Student: The target is a Rieske (2Fe-2S) protein from unclassified Bacteroidota: MERRQFIKSACVACAGMAITLPLLNGCSTPSQLIQASLNGDELQVPLTAFADKNYVIVRSKQLEFDVFVKKETDGTYKALLMRCTHRNNPVQRTSAGFVCHEHGSRFNEQGKVLTEPAVKNLTELPTTINQSHINIKYRLP

The starting minibinder is: GLLDRLERAVRRYYYLKQIALRAIERLREAGELNAEGIERAIREIVEIYDYPEEFVRFVMAEVLAQ

Predicted starting complex, target first:
């Protein structure tokens, strides 16, 4: 019935759109994503990133997986590695926590495993805070 | 989409390359940069990080050629 070529090839008709309409590509960018670089074995997140947000997702070109960082009510920060604990795949943020779309593992907002095949919680990364930044220890091999 | 998959693949390759470089450095410092040491490092990387073995072998070979 509907040919997958036409759905996939909607990009042929959209070839000019892809060149001139970056909004279609930009719609997939999360608004709470921030870019960071490792300084040694630490990611640095400015405290101002939390001025109007409860959490951010930190991405680095030097790291395979993003880091979820949430400001807790006690003024500390919780950092979770967004890597599924079943296999080496990313998890995605959901309203209830995190999901790995590869095999359906789920985790709650604290990173605690809820649904197999994962059986371990998301990795929590150590954090420290100075006057201007949160430092997240990212274990390098 | 396709751009997201490509970005993830690049980050995955770069990260594994860093792992491989450090593994080879550790072998060199220990005087174990030989076939047996390299095979041991490959097995450890696969076990710890769950990368496909052939991908680890490819990246290790690239790093060794540098």
């Amino acid at each position: 019935m509907e040919r997958r070529q036409f759905i996939k090839s909607a990009c042929v008709a959209c070839a000019g759109m892809a060149i001139t309409l970056p909004l279609l590509n930009g719609c997939s960018t999360p608004s709470q994503l921030i870019q960071a670089s490792l300084n040694g074995d630490e990611l640095q997140v400015p405290l101002t990133a939390f001025a109007d947000k409860n959490y951010v997702i930190v991405r680095s070109k030097q790291l395979e997986f993003d880091v979820f960082v949430k400001k807790e009510t006690d003024g500390t920060y919780k950092a979770l590695l967004m890597r599924c604990t079943h296999r080496n795949n990313p998890v995605q943020r959901t309203s209830a926590g995190f999901v790995c779309h590869e095999h359906g593992s789920r985790f709650n907002e604290q990173g605690k495993v809820l649904t197999e095949p994962a059986v371990k919680n998301l990795t929590e990364l150590p954090t420290t805070i100075n006057q201007s930044h949160i430092n997240i220890k990212y274990r390098l091999p | 989409g396709l751009l997201d998959r490509l970005e993830r693949a690049v980050r995955r390759y770069y990260y594994l390359k860093q792992i491989a470089l450090r593994a080879i450095e550790r072998l060199r410092e220990a005087g174990e940069l030989n076939a047996e040491g390299i095979e041991r490092a490959i097995r450890e990387i696969v076990e710890i990080y769950d990368y496909p073995e052939e991908f680890v072998r490819f990246v290790m070979a690239e790093v060794l050629a540098q």

Tutor: Every structure and binding outcome here is computed rather than measured.

Student: The first mutant changes binder tyrosine 14 to glutamate, glutamine 18 to leucine and tyrosine 49 to methionine. Tyr14 has no lasting contact, Gln18 hydrogen-bonds to target Gln62's backbone, and Tyr49 meets target Arg83 and Pro141. Is weaker binding predicted?

Tutor: No, better binding is predicted, and this becomes the running best. Glu14 grazes target Lys61 and Gln62, while Leu18 rests against Gln62 and Leu140. Met49 keeps target Pro141, and its backbone bonds to Asn88. Added nonpolar contact may help, but no replacement is isolated.

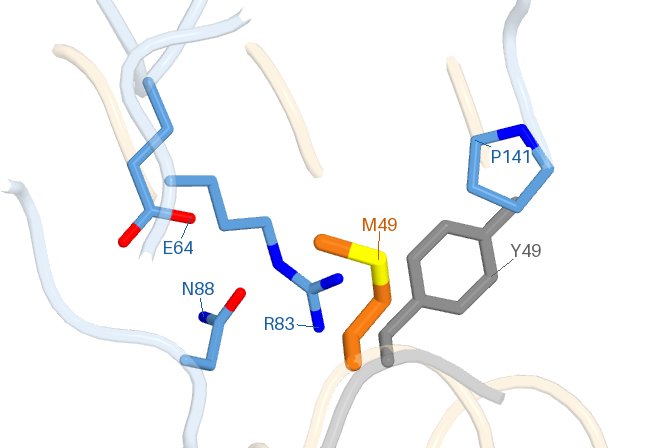
Tyrosine 49 to methionine near target Arg83, Asn88 and Pro141, with the old side chain gray, the new orange and the target blue. Only one of the repeated predictions is pictured each time, with dashes for its possible hydrogen bonds; the discussion ignores those that don't recur across predictions.

Student: How do arginine 12 to histidine, tyrosine 15 to arginine and methionine 49 to phenylalanine alter the interaction? Arg12 holds target Glu64 and Asn88; Tyr15 lies against target Leu63, Glu64, Tyr138 and Leu140.

Tutor: The predicted interaction is greatly diminished, with no reliable binding position. Losing a salt bridge or putting charge on a largely nonpolar patch could be responsible.

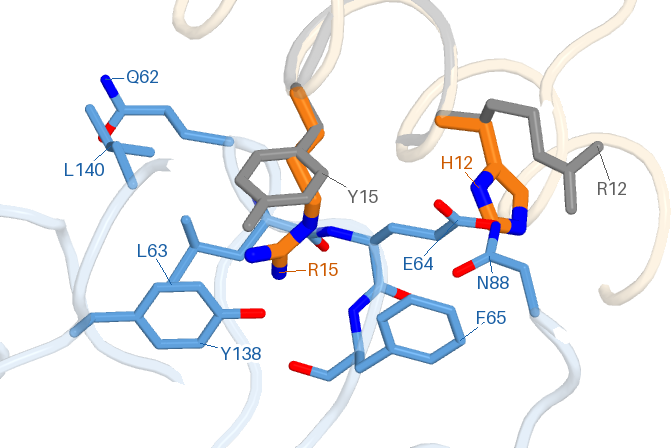
Arginine 12 to histidine and tyrosine 15 to arginine, overlaid near target Leu63, Glu64 and Asn88.

Student: Is arginine 12 to glutamine alone predicted to gain or lose affinity?

Tutor: It is predicted to lose a great deal, and its placement is uncertain. Shorter, neutral glutamine cannot form the salt bridge to target Glu64, which suggests that bridge matters.

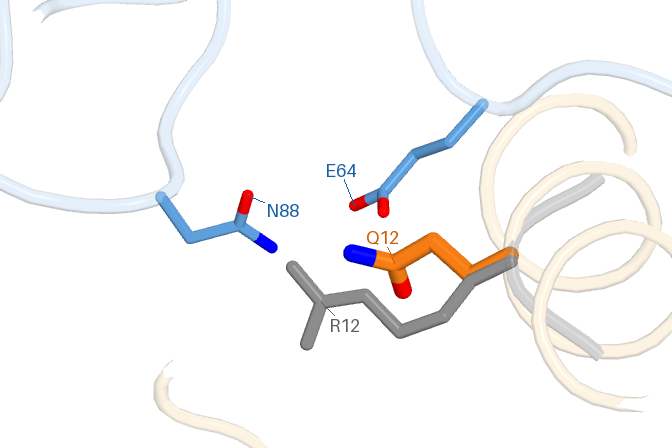
Arginine 12 to glutamine, overlaid near target Glu64 and Asn88.

Student: Describe the change in predicted affinity from tyrosine 51 to methionine. This loop tyrosine touches and hydrogen-bonds to target Glu64.

Tutor: Predicted affinity falls. Met51 makes no lasting contact, and binder Arg11 loses backbone bonds to target Ser60 and Glu64. Tyrosine's hydroxyl probably helps position Glu64.

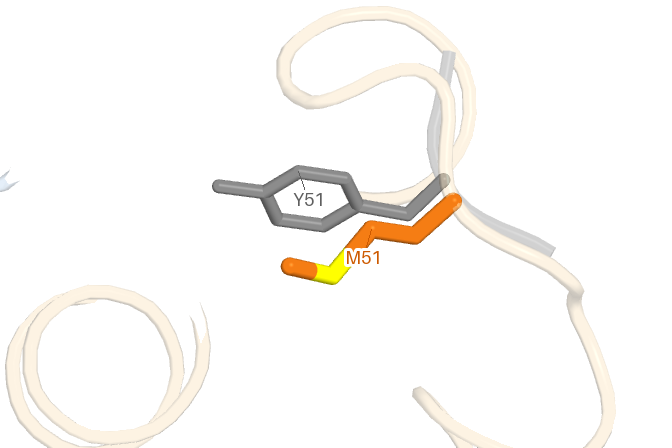
Tyrosine 51 to methionine, with the old binder overlaid on the new pose.

Student: Is the mutant with arginine 8 to asparagine, isoleucine 48 to leucine and tyrosine 51 to lysine expected to bind less well? Arg8 meets target Glu64 and Pro90, and Ile48 meets target Arg83 and Pro141.

Tutor: Yes, much weaker binding is expected, without a dependable arrangement. Losing Tyr51 plausibly contributes, though the effects cannot be separated.

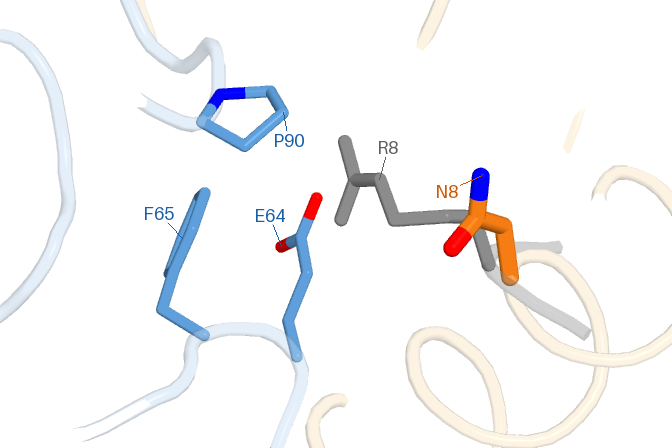
Arginine 8 to asparagine, overlaid near target Glu64, Phe65 and Pro90.

Student: What does leucine 18 to methionine do, beside target Gln62 and Leu140?

Tutor: The modelled interaction is sharply diminished, and the binder finds no convincing placement. Branched leucine may fit better than flexible methionine, but the contacts don't explain so large a drop.

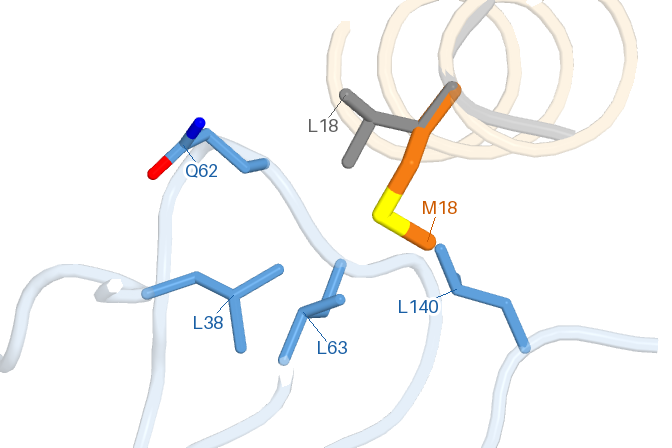
Leucine 18 to methionine, overlaid near target Gln62, Leu63 and Leu140.

Student: Is arginine 22 to lysine expected to gain or lose affinity? Arg22 touches target Leu140 and bonds to its backbone.

Tutor: Likely neither; predicted affinity holds, and the running best stays. Lys22 still touches Leu140, although the hydrogen bond goes, as does binder Glu7's salt bridge to target Arg59. Both seem dispensable here.

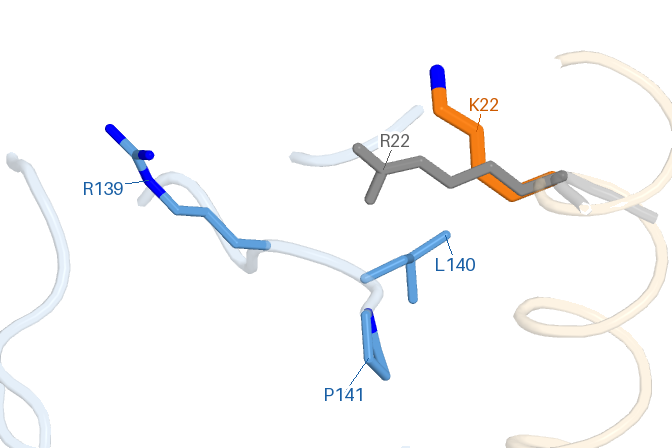
Arginine 22 to lysine near target Arg139, Leu140 and Pro141.

Student: What follows from arginine 11 to asparagine, arginine 12 to glutamine and aspartate 50 to glutamate? Arg11 contacts target Arg59, Ser60, Leu63, Glu64 and Asp66; Asp50 pairs with target Arg87.

Tutor: Predicted affinity falls steeply, leaving no trustworthy complex. Gln12 does that alone, so this says little about the others.

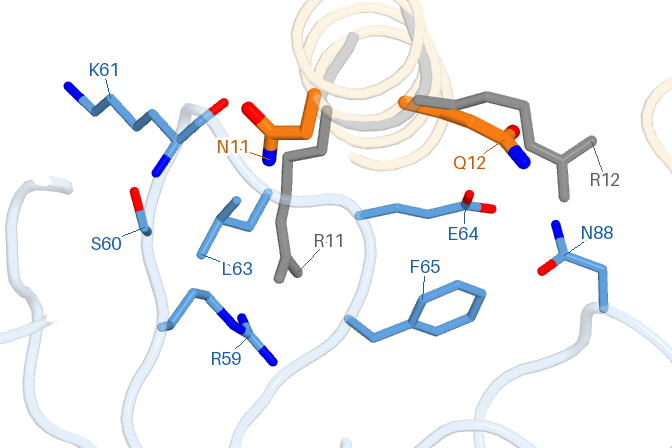
Arginine 11 to asparagine and arginine 12 to glutamine, overlaid near target Arg59, Glu64 and Asn88.

Student: Is tyrosine 15 to leucine, against target Leu63, Glu64, Tyr138 and Leu140, predicted to weaken binding?

Tutor: Yes, far weaker binding is predicted, with the placement unresolved. Being nonpolar is apparently insufficient; the broad ring may be needed to span this patch.

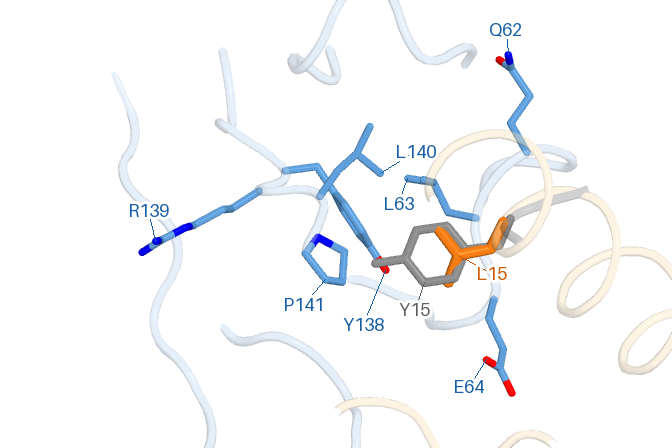
Tyrosine 15 to leucine, overlaid near target Leu63, Tyr138 and Leu140.

Student: How does glutamate 14 to isoleucine alter things? Glu14 only brushes target Lys61 and Gln62.

Tutor: The predicted interaction is diminished. Ile14 brushes the same residues, but binder Arg11 loses its bond to target Ser60. An acid may suit Lys61's positive charge better.

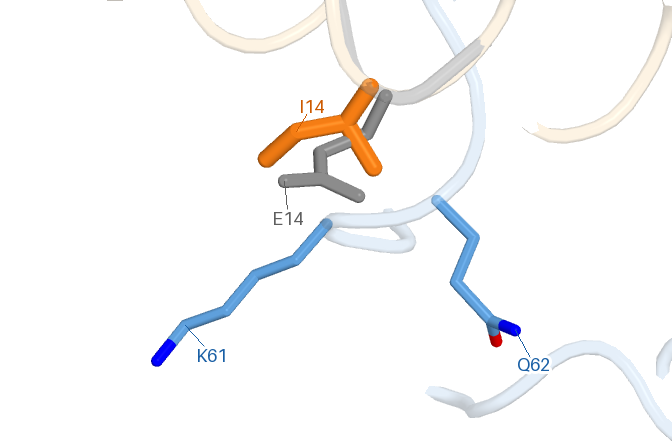
Glutamate 14 to isoleucine near target Lys61 and Gln62.

Student: Assess glutamate 14 to aspartate, glycine 31 to asparagine and aspartate 50 to glycine. Gly31 is in a loop, without target contact.

Tutor: A heavy affinity loss is predicted, with no credible docking. Removing the salt bridge to target Arg87 is one possible cause.

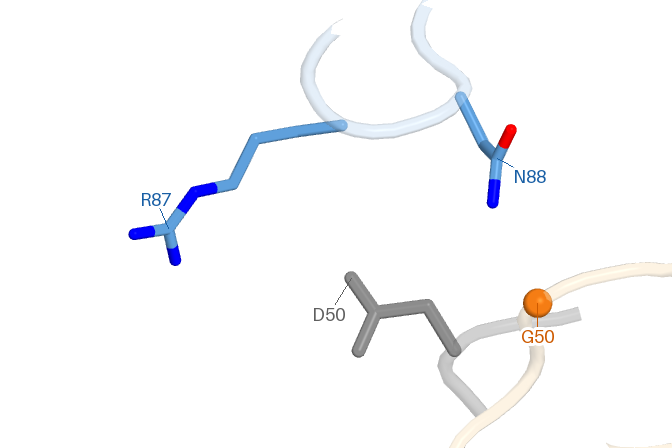
Aspartate 50 to glycine near target Arg87 and Asn88.

Student: What about arginine 8 to leucine, leucine 16 to alanine and glutamate 44 to tyrosine? Of these, only Arg8 touches the target, at Glu64 and Pro90.

Tutor: Predicted affinity rises, and this becomes the running best. Leu8 and Ala16 make no lasting contact, while Tyr44, on the second helix, settles against target Pro141. Rings often stack well on proline, but the credit cannot be assigned. Arg8's salt bridge appears expendable.

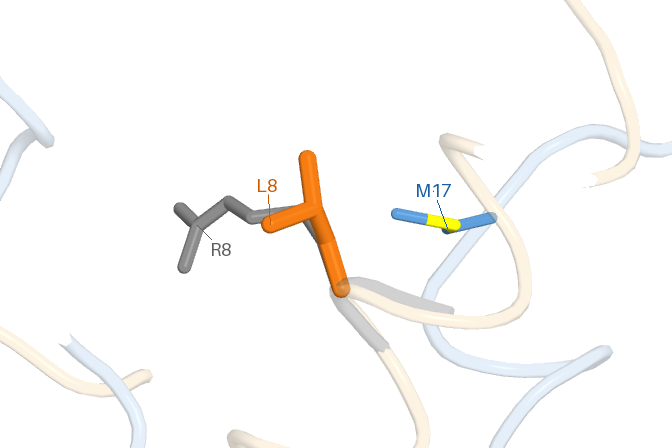
Arginine 8 to leucine near target Met17, with the old binder overlaid on the new pose.

Student: Is the mutant with alanine 9 to leucine, methionine 49 to tyrosine and phenylalanine 58 to alanine expected to bind less well? Only Met49 contacts the target, bonding through its backbone to Asn88.

Tutor: Yes, weaker binding is expected. Tyr49 keeps that bond, but the binder shifts and its Leu18 leaves target Gln62. Altered packing within the binder might be responsible.

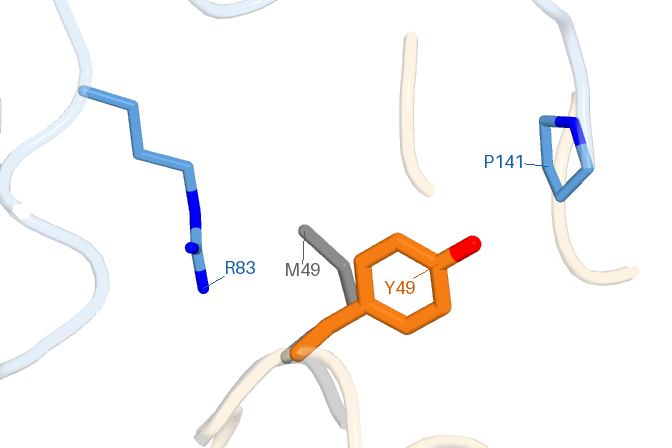
Methionine 49 to tyrosine near target Arg83 and Pro141, with the old binder overlaid on the new pose.

Student: How does aspartate 50 to glutamate alone affect the pairing with target Arg87?

Tutor: The predicted interaction is about as strong, so Asp50 stays. Despite a shift, Glu50 keeps the salt bridge and bonds to target Asn88's backbone. Either acid seems to serve.

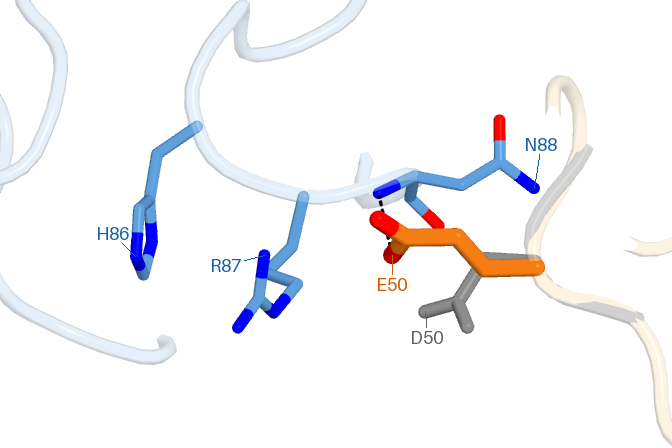
Aspartate 50 to glutamate near target His86, Arg87 and Asn88.

Student: Do arginine 5 to glutamine, alanine 9 to glycine and tyrosine 13 to glycine raise or lower predicted affinity? None steadily touches the target.

Tutor: A large loss is predicted, with no reliable placement. Contacts don't explain it, but glycines could destabilize the first helix, which carries binder Arg11, Arg12 and Tyr15.

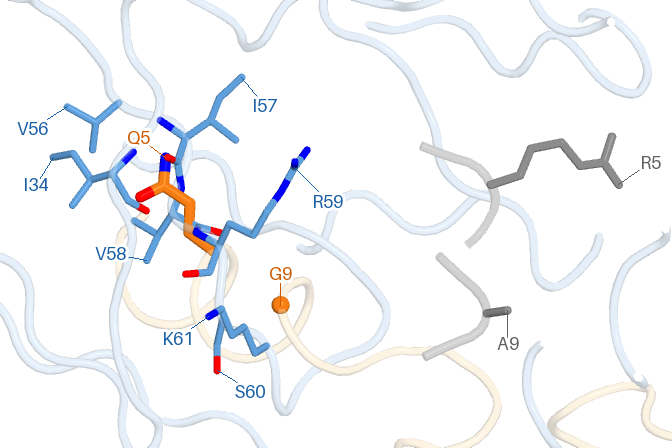
Arginine 5 to glutamine and alanine 9 to glycine, overlaid near target Val58, Arg59 and Ser60.

Student: Describe the change from isoleucine 24 to valine, another first-helix position without target contact.

Tutor: Predicted affinity rises, and the mutant is kept. Val24 makes no contact either, but the binder shifts: its Arg22 bonds to target Pro141's backbone and its Leu18 leaves Gln62. The effect is presumably indirect.

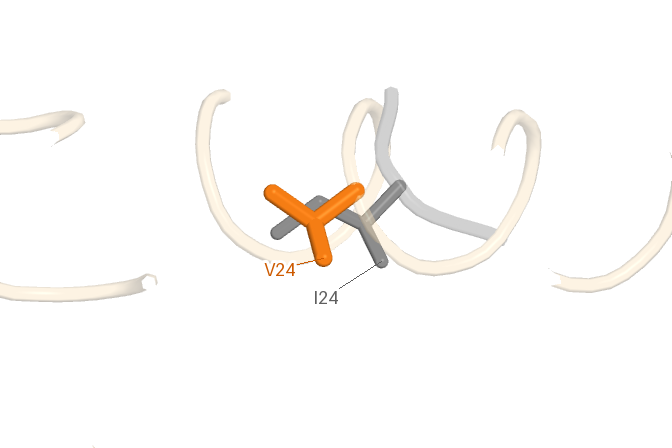
Isoleucine 24 to valine in the binder's first helix.

Student: Which design is best overall?

Tutor: That last mutant, predicted to bind far better than the start, with a confidently modelled interface. It carries Leu8, Glu14, Ala16, Leu18, Val24, Tyr44 and Met49: GLLDRLELAVRRYEYAKLIALRAVERLREAGELNAEGIERAIRYIVEIMDYPEEFVRFVMAEVLAQ

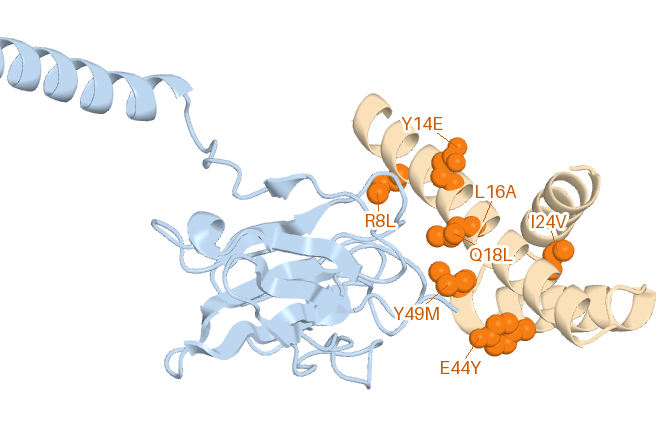
The final complex, with the target pale blue, the binder pale orange and side chains differing from the start as orange spheres.

Student: What does this target want from a binder?

Tutor: The predictions favor surrounding target Glu64 with binder Arg12's positive charge and Tyr51's hydrogen bond. Binder Arg11 also grips that loop and pairs with target Asp66, though it is never replaced alone. They favor an aromatic ring at binder position 15 against target Leu63, Tyr138 and Leu140, and an acid at 50 facing target Arg87.

On the binder's periphery, they prefer glutamate to isoleucine at 14, leucine to methionine at 18 and valine to isoleucine at 24, while 22 accepts arginine or lysine. Binder Ile19, Tyr44 and Ile48 give target Pro141 nonpolar cover. The predictions argue against neutralizing Arg12, removing either ring at 15 or 51 and, more tentatively, putting glycines in the first helix.